Shaping a nanobody to a partly charged surface of a family 2 glycosyltransferase

A surface that mixes hydrocarbon and charge poses a chemical problem for a binder, which must cover the nonpolar side chains without stripping water from charged groups that it cannot pair. The target here, a glycosyltransferase family 2 protein from a Verrucomicrobiota bacterium (possibly one domain of it), presents such a mixture across its helices, strands and loops. All structures and outcomes below are computed from modelled interfaces, and none is measured.

The target sequence is: MKVSVIIPVRDGARYIVSAIESVLGQTRPPAEVLVIDDGSRDGTKDIVSQLCACGVRLIRQRPAGAAAARNHGVKLARYDLFAFLDADDLWTSTKLEQQYAELRSDAALDMVFGHVRHFVSPDVEPTVRAKLRCPEESISGPHIGTMLIRREAFERVGSFETEWEIGEFLAWYARAQLLGLREKMLPAVLLERRLHTANQGILKRSERSAYVHILKKILDRRREDQLKLTLL

The starting nanobody is: QVQLVESGGGLVQPRGSLRLSCAASGFTSSIRGISWYRQAPGKEREMVSTIFLKFGVKNYSDSVKGRFTISRDNAKNTVYLHMNSLKPEDTAVYYCNAFTRYESPWGQGTQVTVSS

Folding the sequences together gives this model.
């Protein structure tokens, strides 16, 4: 089984190299890395182009949002397993190795998750850093950046919905739950989520506050679409 | 911890050239990349160029593309900014900034003045 990694990016010049390095530096490397450039206007294109010699594929699209970029990457992906990483986040070095071992040992398992740890980006100005609330504890809820999923399982659930500004993964995950996908949550931290000025308003509190916000968006969508939502 | 010292600034005539150096010391194995920034009087600090050390990826602002080149010494502890075709608009204090996983220290700056 081989892994296709999908990295959506828009205006990611500051952090995209570190994200890609965390993927290429996995103890069990992926078979391909697809960077989907969602209409970046900064140096992102030029930066990622320099990594193509390392096996990174750069695909550009008109701006359509992260969900659309992920769907585009899935359509172009060649291999048996999918994994996703946002351009401002990092994987821990053994993420793919640990998750691959679980999928290899249990053919009935569809997808594997892990924990998320947050950190304040070192380039955040000291006065802003002093005001940020960074969760000290890891978060164990499902997150797209920790998911390793079989292609056929992803295809059963279908594409990410593109009308969501936030919560597109939780909506996808709710569908996966309704379809009975088999999952495992590893206790290890697999994703390090970067806090910086562009995203600091989303995670100013504990993991519980961030999770409740996302869940509320899913529940509001469920009432409108009459979609059954299993509590996560 | 990482310390940075800039050098190589000075007074230069238009269309001249200058080479800035950013020497890193301390916990240098933690450095993932080095950026040059500049700040003209009354202006905000702006990015000029970045080099990411592991794969040698380089980035330039539009205002300096084709005129400036960032490079690193094989010794790995010094990054250079080769500035060619200098203009009066390039007059500023130039700072280097390292970024690691945990910190992003700045140097003290070096003055570049392009006579008008």
């Amino acid at each position: 089984m081989k892994v296709s990694v999908i990295i959506p990016v828009r205006d990611g010049a500051r952090y995209i190299v570190s994200a890609i390095e965390s993927v290429l530096g996995q103890t069990r490397p992926p078979a391909e890395v697809l960077v989907i450039d969602d209409g970046s206007r900064d140096g992102t294109k030029d930066i990622v182009s320099q990594l193509c010699a390392c096996g990174v594929r750069l695909i550009r699209q008109r701006p359509a949002g992260a969900a659309a970029a992920r769907n585009h990457g899935v359509k172009l992906a060649r291999y048996d397993l999918f994994a996703f990483l946002d351009a401002d986040d990092l994987w821990t070095s053994t993420k793919l190795e640990q998750q691959y071992a679980e999928l290899r040992s249990d053919a009935a398992l569809d997808m594997v998750f892990g924990h998320v740890r947050h950190f304040v980006s070192p380039d955040v100005e000291p006065t802003v850093r002093a005001k940020l609330r960074c969760p000290e504890e890891s978060i164990s809820g499902p997150h797209i950046g920790t998911m390793l999923i079989r292609r056929e399982a992803f295809e059963r659930v279908g594409s990410f919905e593109t009308e969501w500004e936030i919560g597109e993964f939780l909506a996808w995950y709710a569908r996966a739950q309704l379809l009975g996908l088999r999952e495992k949550m590893l206790p290890a931290v697999l994703l390090e989520r970067r806090l910086h000025t562009a995203n600091q308003g989303i995670l100013k509190r504990s993991e519980r506050s961030a999770y409740v916000h996302i869940l509320k968006k899913i529940l509001d969508r469920r009432r409108e679409d009459q979609l059954k939502l299993t509590l996560l | 911890q990482v310390q940075l010292v800039e050098s190589g600034g000075g007074l230069v005539q238009p269309r001249g050239s200058l080479r800035l150096s950013c020497a890193a010391s301390g916990f240098t194995s933690s450095i993932r990349g080095i950026s040059w920034y500049r700040q003209a009087p009354g202006k905000e600090r702006e990015m000029v160029s970045t080099i990411f050390l592991k794969f040698g990826v380089k980035n330039y602002s539009d205002s300096v593309k084709g005129r400036f080149t960032i490079s690193r010494d094989n010794a790995k502890n010094t990054v250079y900014l080769h500035m060619n075709s200098l203009k009066p608009e390039d007059t500023a204090v130039y700072y280097c900034n390292a970024f690691t996983r945990y910190e992003s220290p700045w140097g003290q700056g070096t003055q570049v003045t392009v006579s008008s």

Residues are numbered sequentially along each chain, without an antibody numbering scheme. At the outset, the binder's CDR2 lies against target helices, with F52 on V17, F55 on E21, L24, L51 and C54, and V57 on V17, I47, Q50 and L51. The binder's R32, K65 and R101 form salt bridges with the target's E21, D46 and E192, respectively. Each variant is compared with the baseline, the best design up to that point.

The substitution F55->K is predicted to weaken binding greatly. The phenylalanine rests on the target's E21, L24, L51 and C54, whereas the lysine variant has no reliable pose. Although lysine could pair with E21, a charge is probably a poor substitute for a ring on this mostly nonpolar patch.

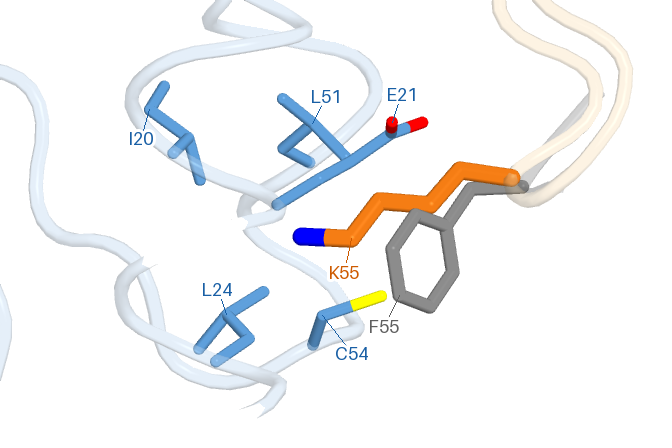
F55->K overlaid on the earlier pose near target E21, L24, L51 and C54, with the old side chain gray, the new one orange and target residues blue. Throughout, dashed lines are the polar contacts of just the one model drawn; the description keeps to bonds found in a majority of the models.

With F55->L, the modelled interaction gets much weaker. Again no convincing pose emerges. Leucine is nonpolar, so hydrophobicity alone seems insufficient, and the patch may need the broad, flat face of a ring.

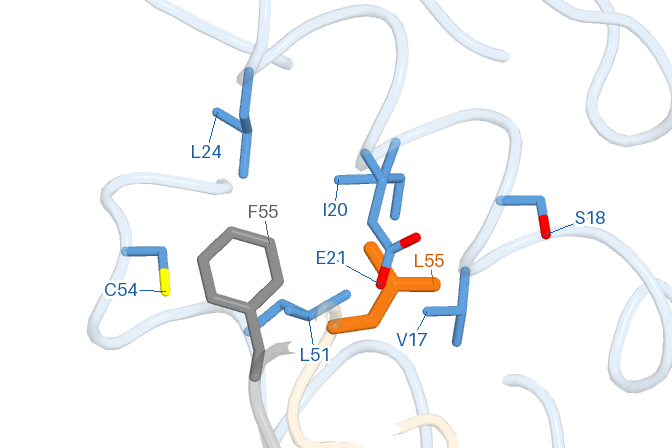
F55->L overlaid on the earlier pose near target V17, E21, L24, L51 and C54.

F55->Y leaves predicted binding essentially unchanged. Tyrosine meets the same four target residues, which supports the importance of the ring, while its hydroxyl brings no evident benefit. The baseline keeps F55.

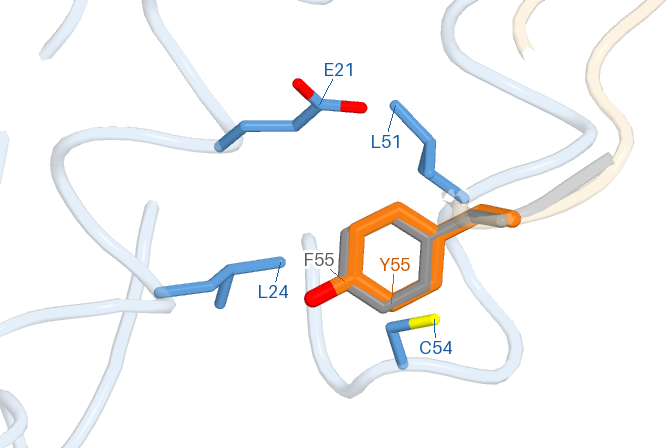
F55->Y beside target E21, L24, L51 and C54.

The pair F55->W/N97->L is computed to be highly unfavorable. The complex cannot be placed with confidence. Tryptophan may be too bulky for the patch, but N97, which has no lasting target contact, could instead matter for the shape of CDR3, and the two effects cannot be separated.

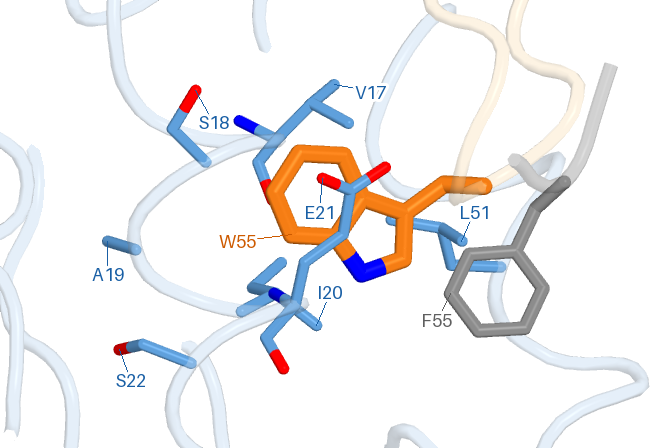
F55->W overlaid on the earlier pose near target V17, S18, E21 and L51.

Y102->T, in CDR3, is predicted to improve binding and enters the baseline. Both side chains only graze the target's P122, so the contacts do not explain the gain.

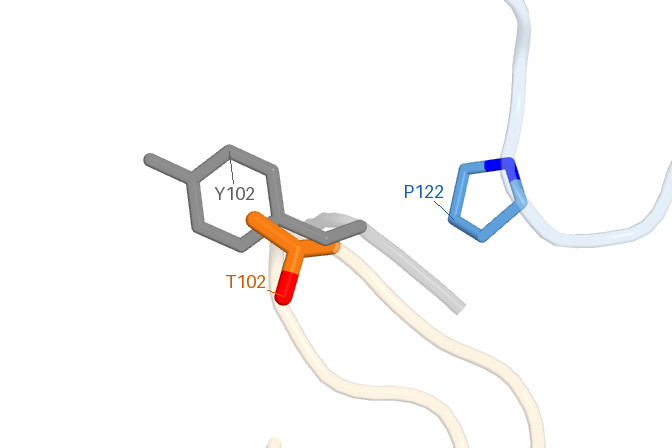
Y102->T near target P122.

The modelled interaction gets stronger with F52->W/F99->R/S104->A, and all three substitutions are carried forward. The larger W52 reaches the target's I47 as well as V17. Where F99 had no regular partner, R99 hydrogen-bonds to the backbone of the target's R14, despite lying near that residue's positive charge. A104 extends the contact of serine with the target's P122 to include D123. Any of these could contribute.

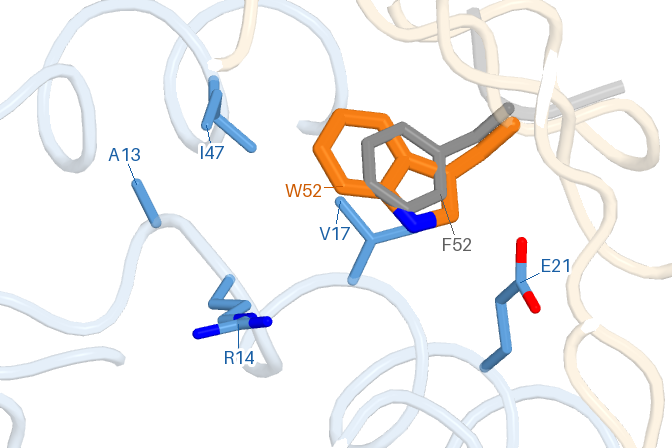
F52->W among target A13, R14, V17, E21 and I47.

N59->D is computed to be favorable and joins the baseline. Asparagine and aspartate are similar in shape and both lie against the target's I47, leaving the gain without an obvious structural cause.

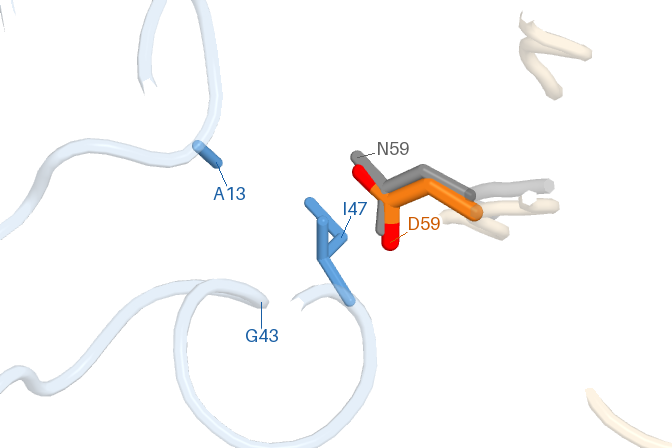
N59->D near target A13, G43 and I47.

Together, K54->Y/R99->D/R101->K are predicted to impair binding severely. Binder position 54 only brushes the target's E21 with either side chain. K101 preserves the salt bridge with the target's E192, though close to the positive R117. The clearest loss is at position 99, where the baseline arginine now both bonds to the target's R14 backbone and pairs with D123. Aspartate does neither and merely skims the target's S18, making it a likely, though not isolated, cause.

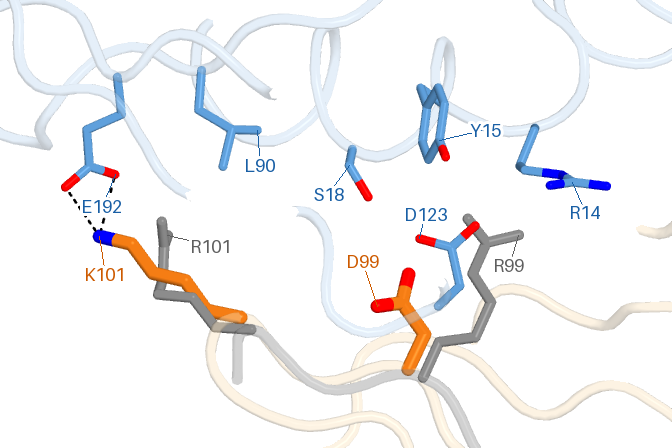
R99->D and R101->K near target R14, S18, D123 and E192.

Reverting with A104->S makes no appreciable difference to the modelled interaction. Serine touches the target's P122 and D123 just as alanine does, which suggests that the earlier triple substitution owed its gain mainly to W52, R99 or both. A104 stays.

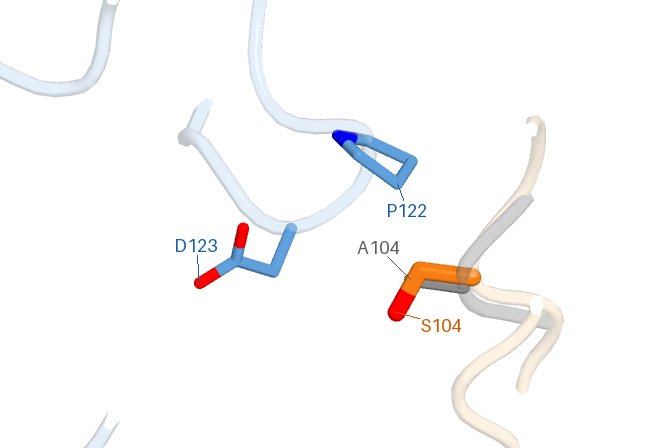
A104->S beside target P122 and D123.

W52->F/R99->L/A104->S is predicted to weaken binding. F52 holds the target's V17 but gives up I47, while L99 loses the hydrogen bond and salt bridge and makes only glancing contact with the target's P122 and D123. Since A104->S alone is neutral, the cost probably lies with one or both of the others.

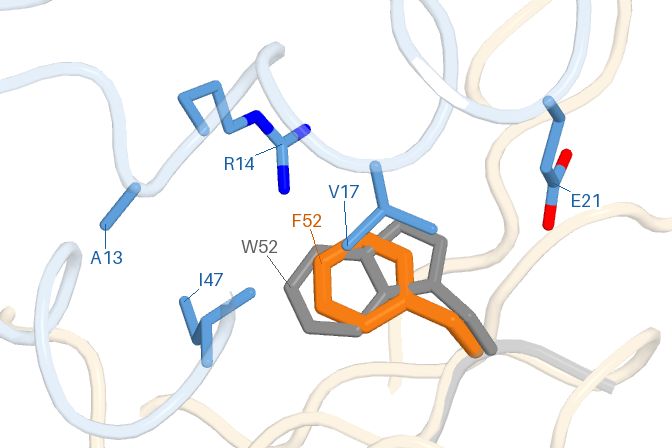
W52->F among target A13, R14, V17, E21 and I47.

In CDR1, R32->S/G33->D is predicted to strengthen binding, and both substitutions pass into the baseline. By this stage R32 no longer maintains its initial salt bridge, so little is sacrificed. S32 lightly touches the target's S18, and position 33 has no persistent contact before or after. Elsewhere, binder R99 settles against the target's D123 and binder R101 against F119, so the benefit may be indirect, through the seating of CDR3.

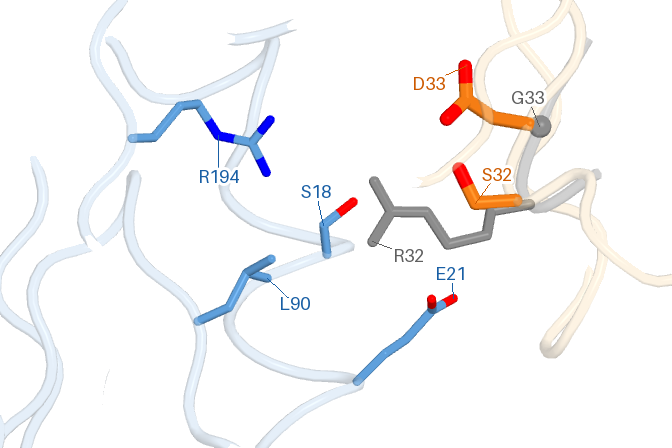
R32->S and G33->D near target S18, E21, L90 and R194.

E103->W has little effect on predicted binding and is not retained. Like the glutamate, the tryptophan sits at the fringe of the target's P122, where its large ring apparently finds little to cover.

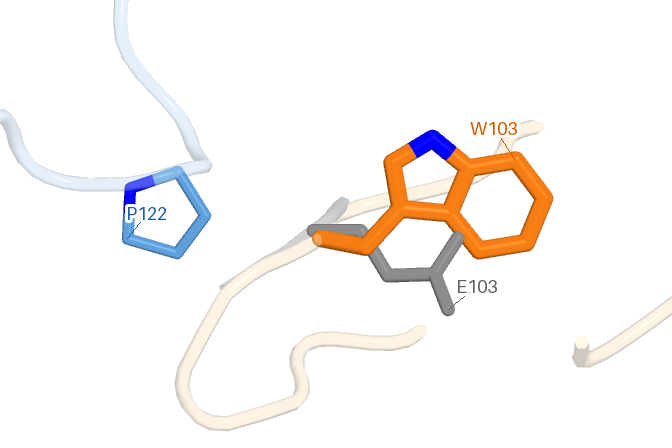
E103->W near target P122.

R99->P makes the modelled interaction far weaker. The hydrogen bond to the target's R14 backbone disappears, along with the packing and salt bridge at D123, leaving a faint contact with P122. Binder V57 gains contact with the target's V17, evidently without compensating. This single substitution shows that position 99 matters, although proline may distort the loop as well as remove the arginine's interactions.

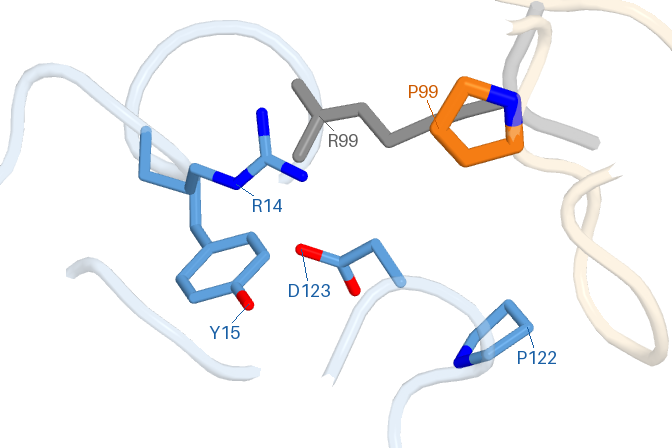
R99->P near target R14, Y15, P122 and D123.

The combination W52->I/E103->F is computed to be strongly unfavorable. I52 reaches the target's V17 but not I47, and F103 remains marginal to P122. The interface also shifts, as binder F55 gains the target's V17, R99 gains P122 and R101 loses F119. Because position 103 tolerates tryptophan, the loss of W52 is the likelier cause.

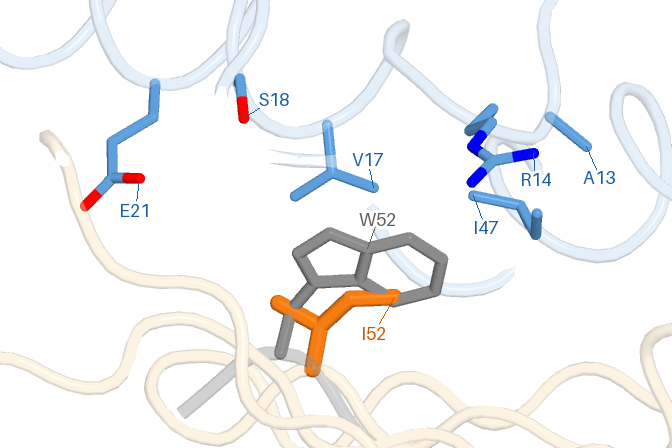
W52->I among target R14, V17, S18, E21 and I47.

A large weakening of binding is predicted for S32->E/K54->H/V57->M. E32 stays at the edge of the target's S18, H54 lies on E21 as lysine did, and M57 adds V17 to valine's contacts with I47, Q50 and L51. Binder R101 moves away from the target's F119 and R117. Replacing a positive charge near the target's E21, or crowding the helices with methionine, could be costly, but the contacts identify no single cause.

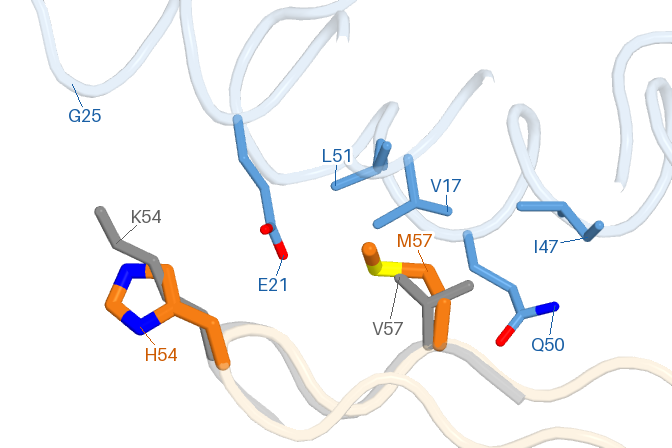
V57->M and K54->H near target V17, E21, I47, Q50 and L51.

With S32->L/R99->E, the modelled interaction gets much weaker. L32 loses the light contact with the target's S18. E99 touches the target's P122 and finds a salt bridge with R194, but it forfeits the R14 backbone bond and brings a negative charge near D123. Binder K65 also loses its salt bridge with the target's D46, and R101 leaves F119 and R117. A new ion pair apparently cannot offset these disruptions.

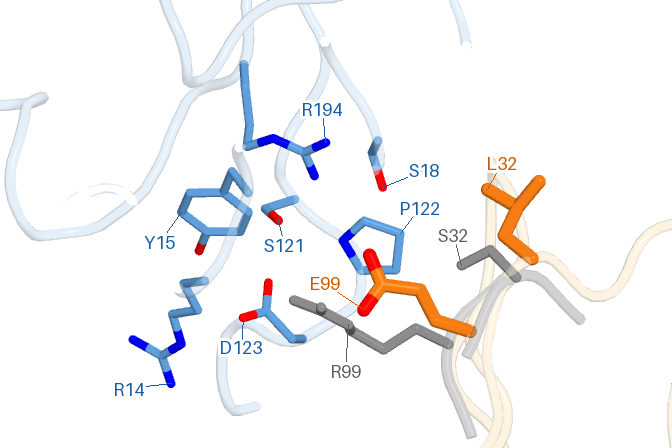
R99->E and S32->L near target R14, S18, P122, D123 and R194.

D59->S is computed to be roughly neutral, and D59 stays. Serine also rests on the target's I47, so the advantage of aspartate over asparagine probably does not require a negative charge. Binder R101 again parts from the target's F119 and R117, here without penalty, suggesting that those contacts are not decisive.

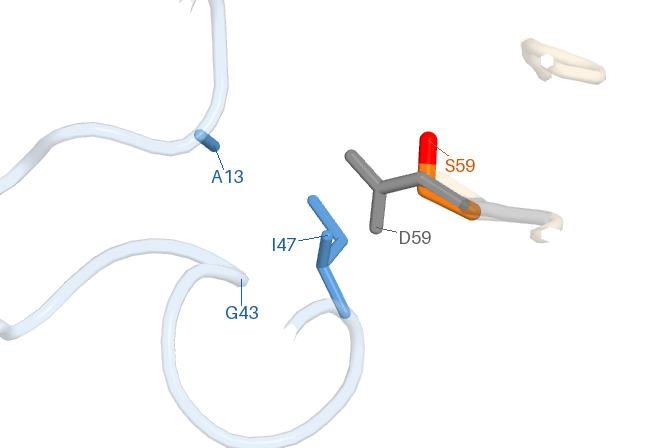
D59->S near target A13, G43 and I47.

The best design carries R32->S/G33->D/F52->W/N59->D/F99->R/Y102->T/S104->A. Its interface is modelled with confidence, and it is predicted to bind far more strongly than the starting nanobody.

Its sequence is: QVQLVESGGGLVQPRGSLRLSCAASGFTSSISDISWYRQAPGKEREMVSTIWLKFGVKDYSDSVKGRFTISRDNAKNTVYLHMNSLKPEDTAVYYCNARTRTEAPWGQGTQVTVSS

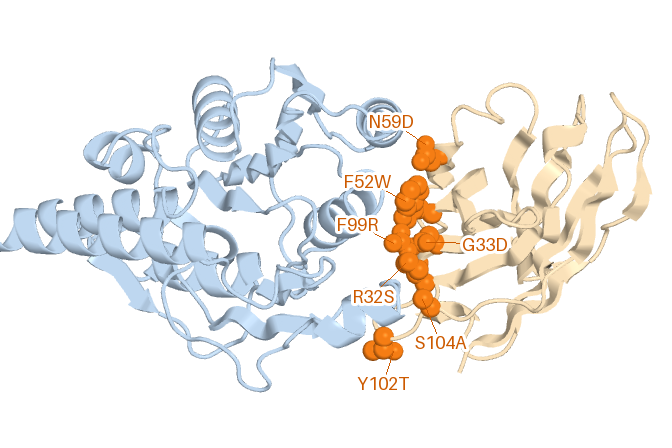
The final complex, with the target pale blue, the binder pale orange and side chains that differ from the start shown as orange spheres.

The predictions favor a binder that covers the target's helices with aromatic CDR2 side chains and meets the neighboring charges with CDR3 arginines. Binder position 55 calls for phenylalanine or tyrosine against the target's E21, L24, L51 and C54, and position 52 appears best served by tryptophan spanning V17 and I47. Position 99 favors arginine, which can reach both the target's R14 backbone and D123. Binder K54, V57, K65 and R101, and the backbone hydrogen bond from K58 to the target's Q50, support this arrangement, though none is tested alone. Aspartate or serine suits binder position 59, threonine suits 102, and S32 with D33 is favored as a pair, while 103 and 104 tolerate the substitutions tried singly. The predictions argue against lysine or leucine at 55 and proline at 99 and, less directly, against acidic or aliphatic residues at 99 and smaller side chains at 52.